# A minibinder against a J domain-containing protein from Eubacteriales

A tryptophan stands out on the helical surface of this target, a J domain-containing protein from Eubacteriales. Near it lie histidines, leucines and phenylalanines, bordered by arginines and lysines. All structures and binding outcomes here come from computation, not measurement.

Target sequence: MRDVFQILGIKPTDDKERIRAAYHKQVKKCHPDKFSDEAKQKQAQDRLIELNLAYEQAIKLTCRKDTSYHNVPAIKAKKFAINLLEGGEAESALRQLQRADSKDDEWYYIEGKIMMSLRQYEAAHRSFREAVRRSPDNMDFRAAALEAALEVKKRKKTLHRIWDSIHERFRRFSKKRRLFR

Starting binder, 75 residues: DRKILKILKIIAKKLKKKIKKLEKKLKKNLQKPSDDGDNDEEFQKDLNILEKIHWAKSFLEMTTILIEIIEDEIQ

The two are predicted to dock like this:
Amino acid sequence: MRDVFQILGIKPTDDKERIRAAYHKQVKKCHPDKFSDEAKQKQAQDRLIELNLAYEQAIKLTCRKDTSYHNVPAIKAKKFAINLLEGGEAESALRQLQRADSKDDEWYYIEGKIMMSLRQYEAAHRSFREAVRRSPDNMDFRAAALEAALEVKKRKKTLHRIWDSIHERFRRFSKKRRLFR
Amino acid sequence: DRKILKILKIIAKKLKKKIKKLEKKLKKNLQKPSDDGDNDEEFQKDLNILEKIHWAKSFLEMTTILIEIIEDEIQ
């Protein structure tokens, strides 16, 4: 889902209160506490992340014309984002990256890496594809686009989900055996 | 159990060879220059190779764990 207002379930608007109300309504529907199944709880957590990102972007759009006195040079914004991502703060990394005064191929690559860390694989794939479009010769961008596409494919395929569950249970068993040696 | 262990070690060796061959092929494909927007056929071909690599690595990890378990039981 690419349009932040579609994610929030409303028509595009400049009204911050309408955006906030839509966000709260959607969050209430998908809160993990409402689901008992571990897989559904994980899906709800991923949906919540998607909603948070959509809310932040929608609020940012309402502030667009105020705008550039909080922007930073792209080189600095990319550097801050990389540092935060390496420190495990992917949401903060995205906020810093979005302050960049321009977007080049590397900007989209970093955005894709952040989205991978946030398990937003469809968004990651779109970002990596844009990086590839801007620099078709870059092997790293093309490899990243393939990895994101594979994660999207794995999420949709029942066989992949079943296998991953079995494999993780087996890996946990192996770790327990090592602890009791 | 020794017969099973021998078979598992053969499977692991073949999986390692398959992974190495597939990784070399994917790396070679990615070295080719590409204009804006790979066509869907080339992208899907490379995605299929990557998927095979990931499945093979997952099977190899499972096989390796089984080998360790059986070796511990024999010892």
């Amino acid at each position: 889902m690419r349009d932040v207002f579609q994610i929030l379930g409303i028509k595009p608007t400049d009204d911050k209160e309408r955006i906030r109300a839509a966000y709260h309504k959607q969050v209430k529907k998908c809160h993990p506490d409402k689901f008992s199944d571990e897989a559904k709880q994980k899906q709800a957590q991923d949906r919540l992340i998607e909603l948070n990102l959509a809310y932040e972007q929608a609020i940012k759009l309402t502030c667009r014309k105020d705008t550039s006195y909080h922007n930073v040079p792209a080189i600095k914004a990319k550097k801050f984002a990389i540092n935060l991502l390496e420190g495990g703060e992917a949401e903060s990394a995205l906020r810093q990256l979005q302050r960049a005064d321009s977007k080049d191929d590397e900007w989209y690559y970093i955005e894709g890496k952040i989205m991978m860390s946030l398990r937003q694989y469809e968004a990651a794939h779109r970002s990596f594809r844009e990086a590839v479009r801007r620099s078709p010769d870059n092997m790293d961008f093309r490899a990243a686009a393939l990895e994101a596409a594979l994660e999207v494919k794995k999420r949709k395929k029942t066989l992949h989900r079943i296998w991953d569950s079995i494999h993780e249970r087996f890996r946990r068993f192996s770790k327990k055996r090592r602890l009791f040696r | 159990d020794r017969k099973i262990l021998k078979i598992l070690k053969i499977i692991a060796k073949k999986l390692k060879k398959k992974i190495k061959k597939l990784e070399k092929k994917l790396k070679k494909n990615l070295q080719k220059p590409s204009d804006d927007g790979d066509n869907d056929e080339e992208f899907q071909k490379d995605l299929n190779i990557l998927e095979k690599i990931h499945w093979a690595k997952s099977f190899l990890e499972m096989t390796t764990i089984l080998i360790e378990i059986i070796e511990d039981e024999i010892q």

That tryptophan is the target's Trp163. The binder's second helix runs across it, from target Leu146 to Arg181, while the end of its first helix and the connecting loop sit near target Met139 and Arg142. All swaps are in the binder, and residues numbered above 100 belong to the target. Each variant is compared with the working design, the best one so far.

## The loop and the Leu146 patch

With N29W, P33A, D36Y and F43I, predicted binding is much weaker. Originally, the binder's Phe43 rests on target Ala145, Leu146 and Ala149, Asp36 lies against Arg133, and Asn29 and Pro33 make little or no contact. The shorter isoleucine may cover that nonpolar patch poorly, but the variant has no reliable modelled position to check.

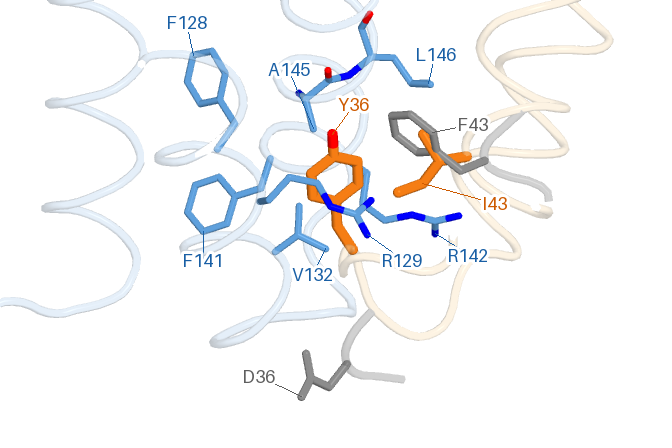
D36Y and F43I, overlaid on the earlier pose near Arg129, Val132 and Leu146, with old side chains gray, new ones orange and target residues blue. Dashes in these pictures mark polar contacts in a single prediction; the text goes by what most predictions agree on, which may be fewer bonds.

Predicted affinity decreases with D36E, H54L and D72G. Leu54 keeps the histidine's contact with Leu150 and adds Lys154, but Glu36 leaves Arg133, and Gly72 gives up salt bridges to Arg177 and Arg181. Removing an acid from that basic patch is one plausible cost.

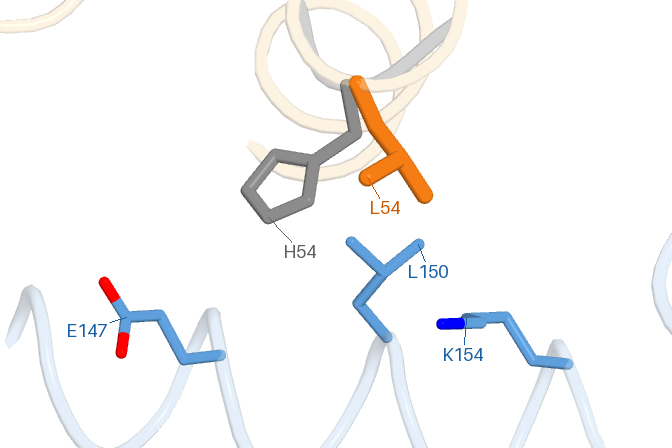
H54L beside target Glu147, Leu150 and Lys154.

Combining L26M, L30F, Q31S and D36E sends computed binding down. Met26 only grazes Leu146, as the leucine does. Phe30 lies against Met139, Ala143 and Leu146 but lacks Leu30's backbone hydrogen bond to Arg142, perhaps because the ring displaces the helix end. Ser31 and Glu36 lose touch with Met139 and Arg133, respectively.

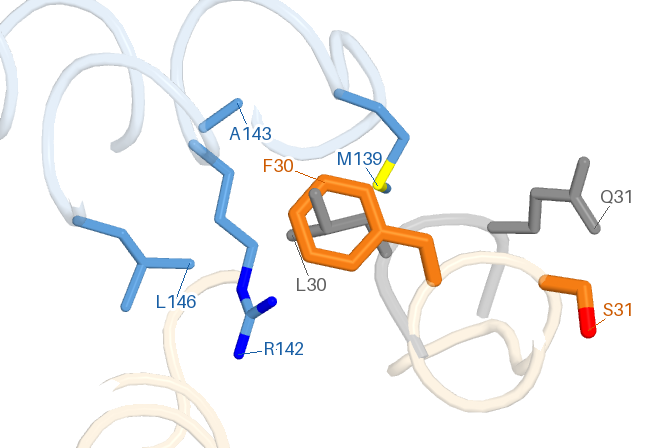
L30F and Q31S near target Met139, Arg142, Ala143 and Leu146.

L30R, L50I and I65Y cause a large decrease in predicted affinity, and the binder's placement becomes uncertain. The original residues all provide nonpolar contact: Leu30 at Ala143, Leu50 at Leu146 and Leu150, and Ile65 at Phe170. Arg30 would also bring positive charge close to Arg142, though no single swap can be blamed.

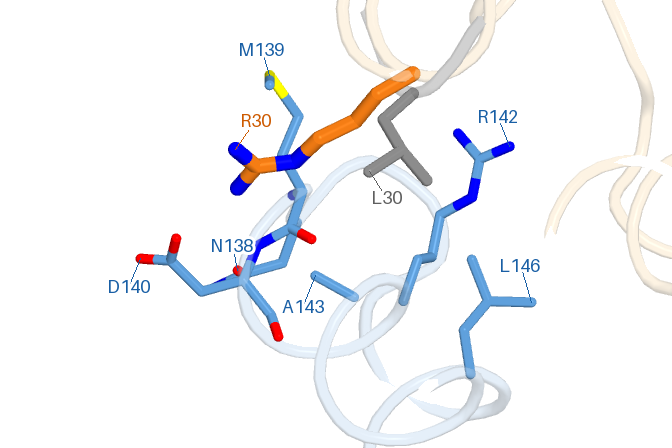
L30R, superimposed on the earlier pose, near target Met139, Arg142 and Ala143.

## Around Leu150 and Arg142

For D38Y, L50Y and H54Y, computed binding goes up. Where Asp38 only brushes Arg129, Tyr38 settles against Val132 and Arg142. Tyr50 keeps the leucine's partners, Leu146, Glu147 and Leu150, while Tyr54 stays on Leu150, reaches Lys154 and hydrogen-bonds to Asp164. The binder's Ser34 also gains a backbone hydrogen bond to Asp137.

Tyrosine likely suits this mixed surface because its ring covers nonpolar atoms while its hydroxyl can meet water or a polar partner. All three swaps enter the working design, with their separate contributions unknown.

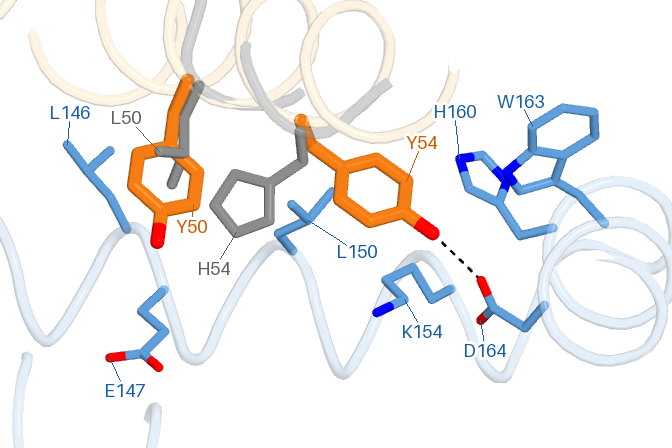
H54Y and L50Y among target Leu146, Leu150, Lys154 and Asp164.

The variant carrying K32F, S34A and D40E has weaker predicted binding. Glu40 preserves the aspartate's salt bridge to Arg129, but the backbone hydrogen bonds from position 32 to Arg142 and from 34 to Asp137 disappear. Since these are main-chain bonds, the nonpolar replacements may act by changing how the loop sits.

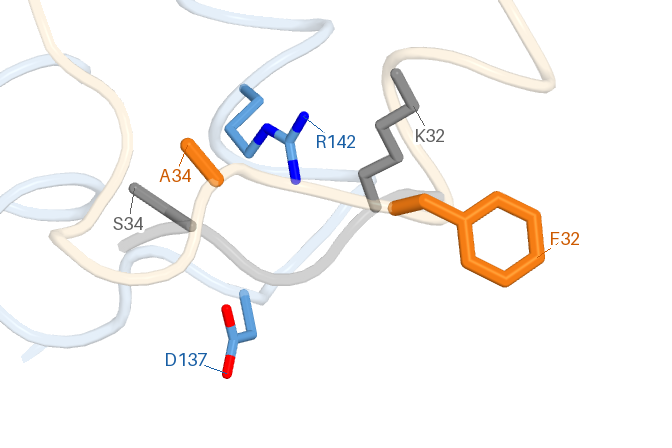
S34A and K32F near target Asp137 and Arg142.

Y38D and Y50L restore two starting residues alongside W55F and S58E, and predicted affinity decreases. Asp38 trades the ring's contacts with Val132 and Arg142 for a salt bridge to Arg129. Leu50 and Phe55 keep their predecessors' partners. Glu58 hydrogen-bonds to His167 but, unlike the serine, not to Trp163, and the loop's Lys32 loses its bond to Arg142. Either loss, or the missing tyrosines, could be responsible.

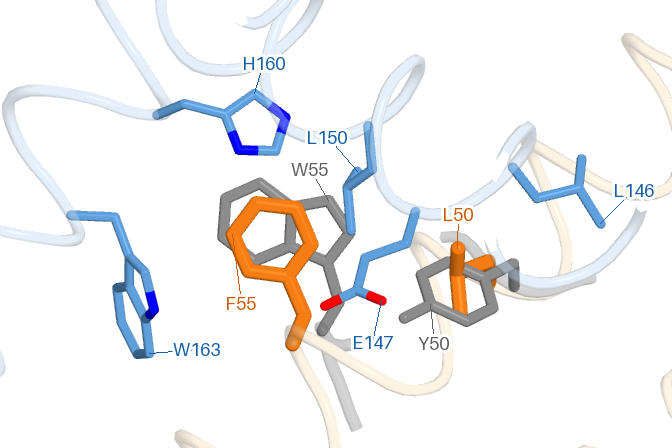
Y50L and W55F facing target Leu146, Leu150, His160 and Trp163.

## The two ends of the second helix

Computed binding holds about level with K27F, D40E and I69A, so the working design stays as it is. Phe27 lies against Met139, which the lysine hardly reaches, and Glu40 still pairs with Arg129. Ala69 loses the isoleucine's contact with Phe173 but remains against Arg177, adding a backbone hydrogen bond. These changes may be minor, or may cancel.

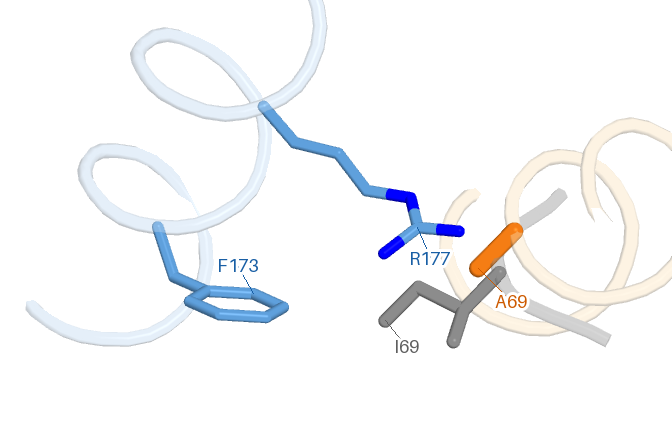
I69A beside target Phe173 and Arg177.

F43Y, L47F, E61R and E68W also leave predicted affinity essentially unchanged, and are not kept. Tyr43 adds hydrogen bonds to His125 and the Ala145 backbone, and Phe47 extends the leucine's coverage to Lys153. Meanwhile Arg61 and Trp68 come away from the target, forfeiting the glutamates' salt bridges to Arg171 and Arg178. Gains at one end of the helix may offset losses at the other.

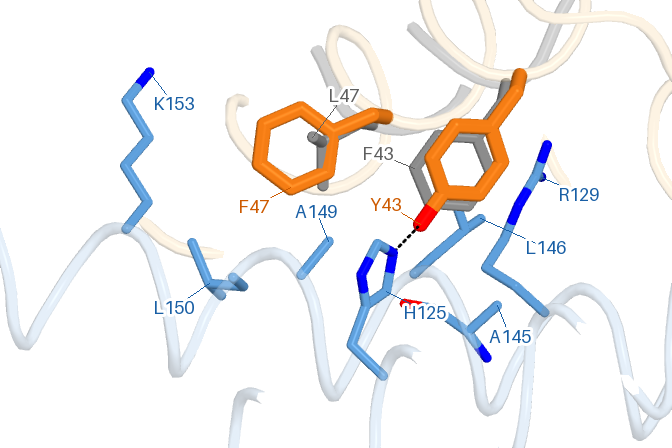
F43Y and L47F near target His125, Ala145, Leu146 and Lys153.

When F43Y comes with Q31F, E51S and M62V, computed binding goes down sharply. Tyr43 makes the same hydrogen bonds, and Phe31 touches Met139 as the glutamine does. Ser51, however, loses the glutamate's salt bridge to Lys153 and hydrogen bond to His160. Val62 still meets Trp163, His167 and Phe170, but is shorter than methionine and less suited to a helix. Positions 51 and 62 are the likelier causes.

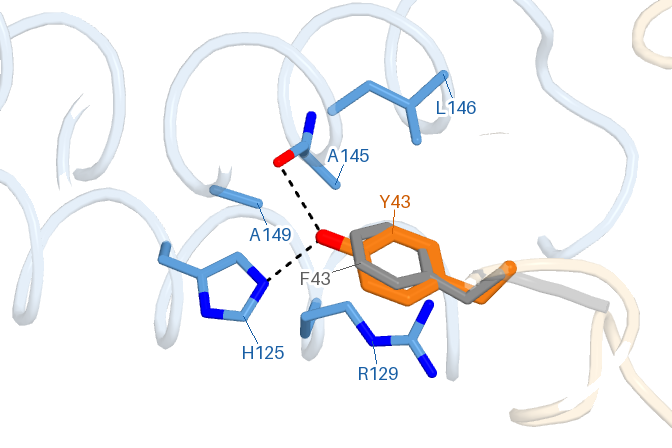
F43Y among target His125, Arg129, Ala145 and Leu146.

Predicted binding is far weaker with K32R, D40A, F43I and S58N. Arg32 retains the backbone bond to Arg142, but Ala40 cannot pair with Arg129, and Asn58 lacks the serine's hydrogen bonds to Trp163 and His167. Ile43 touches only Arg129, leaving Ala145, Leu146 and Ala149, while the binder's Leu47 and Tyr50 also slip off Leu146. Both variants containing F43I fare badly, suggesting that this patch needs a ring.

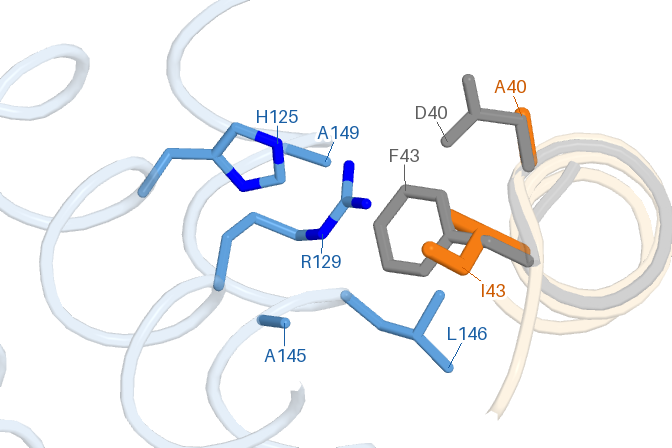
F43I and D40A near target Arg129, Ala145, Leu146 and Ala149.

## From Met139 to Trp163

With L30F, Q31N, K32S and Y38E, predicted affinity decreases steeply. Phe30 again lacks the backbone bond to Arg142, and the bonds from positions 32 and 34 go too. Asn31 only skims Met139, and Glu38 abandons Val132 and Arg142 for a faint contact with Arg129. The loop appears to lose most of its anchoring.

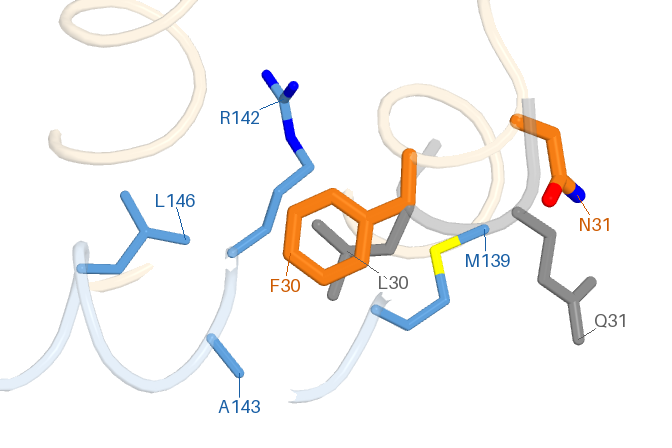
L30F and Q31N beside target Met139, Arg142, Ala143 and Leu146.

L26V, L47W, E61S and E68K take computed binding far down, leaving no dependable model of the complex. Leu26 has little contact to lose, but tryptophan may be too bulky for Leu47's place on Leu146, Ala149 and Leu150. The acids facing Arg171 and Arg178 are also removed, although an earlier variant loses both without a net cost.

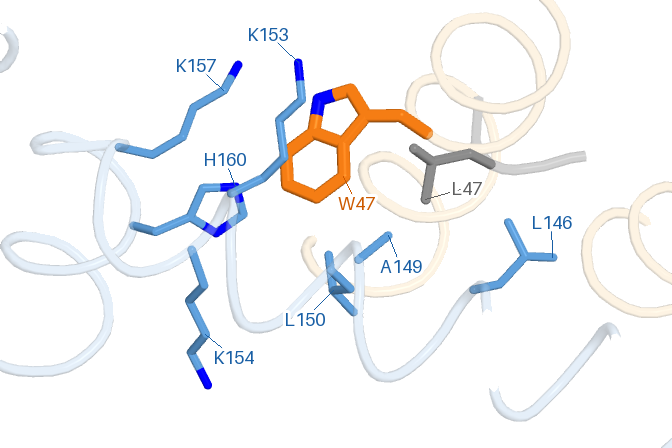
L47W near target Leu146, Ala149, Leu150 and Lys153.

A large drop in predicted affinity follows Q31G, D46W, Y50A and I65D, and again the docking is unresolved. In the working design, Gln31 touches Met139, Asp46 and Tyr50 lie on Leu146, and Ile65 covers Phe170. Alanine would remove much of that coverage, tryptophan might crowd Leu146, and aspartate would place a charge against Phe170's ring.

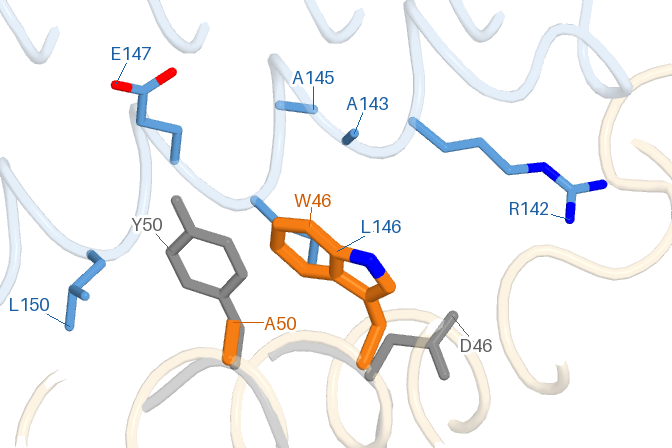
Y50A and D46W, laid onto the earlier pose, near target Leu146, Glu147 and Leu150.

With Q31S, D40E, W55F and I70V, predicted binding is stronger. Ser31 has less contact with Met139 than the glutamine, Glu40 keeps the Arg129 salt bridge, and position 70 stays clear of the target. Phe55 meets His160 and Trp163, as the tryptophan does. Elsewhere, Leu30 gains Leu146, Ser58 lies against His167 and Met62 reaches Ile166, while Leu47 and Glu51 leave Leu150.

The smaller ring may let the helix settle differently, but the contacts give no clear explanation, and Q31S, D40E and W55F each also occur in variants with weaker predicted binding. All four swaps are carried forward.

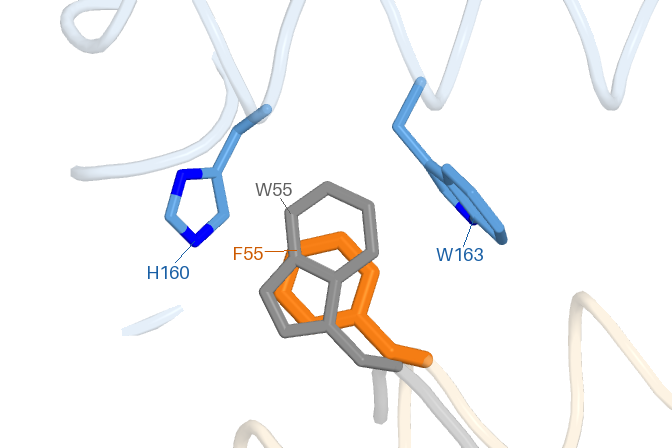
W55F against target His160 and Trp163.

## What the target wants

The best design overall combines Q31S, D38Y, D40E, L50Y, H54Y, W55F and I70V. Its modelled interface is confident, and its predicted binding is much stronger than the starting binder's.

Final sequence: DRKILKILKIIAKKLKKKIKKLEKKLKKNLSKPSDDGYNEEEFQKDLNIYEKIYFAKSFLEMTTILIEIVEDEIQ

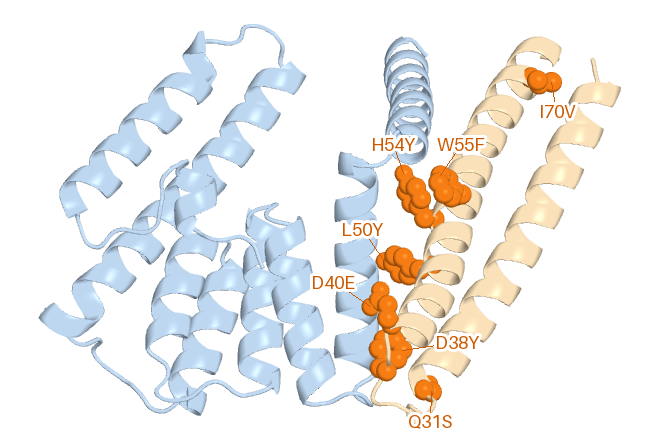
The final complex, with the target pale blue, the binder pale orange and side chains that differ from the start as orange spheres.

Because every variant combines swaps, preferences at single positions are inferences. The predictions favor a long nonpolar face on the binder: an aromatic ring at 43 and Leu47 over the target's Leu146 patch, Phe55, Phe59 and Met62 around Trp163, and Ile65 and Leu66 on Phe170. Tyrosines at 38, 50 and 54 are favored as a set, where nonpolar surface meets charged residues.

Polar partners complete the modelled fit, with small Ser58 bonding to Trp163 and His167, and acids at 40, 51 and 72 facing Arg129, Lys153 and the Arg177/Arg181 pair. The acids at 61 and 68 appear more negotiable. Leu30, Lys32 and Ser34 hold the first helix's end and the loop to Arg142 and Asp137 through backbone bonds.

The predictions argue against phenylalanine or arginine at 30, isoleucine at 43, tryptophan at 46 or 47, alanine at 50, larger side chains at 58, a charge at 65, and loop swaps that break those backbone bonds.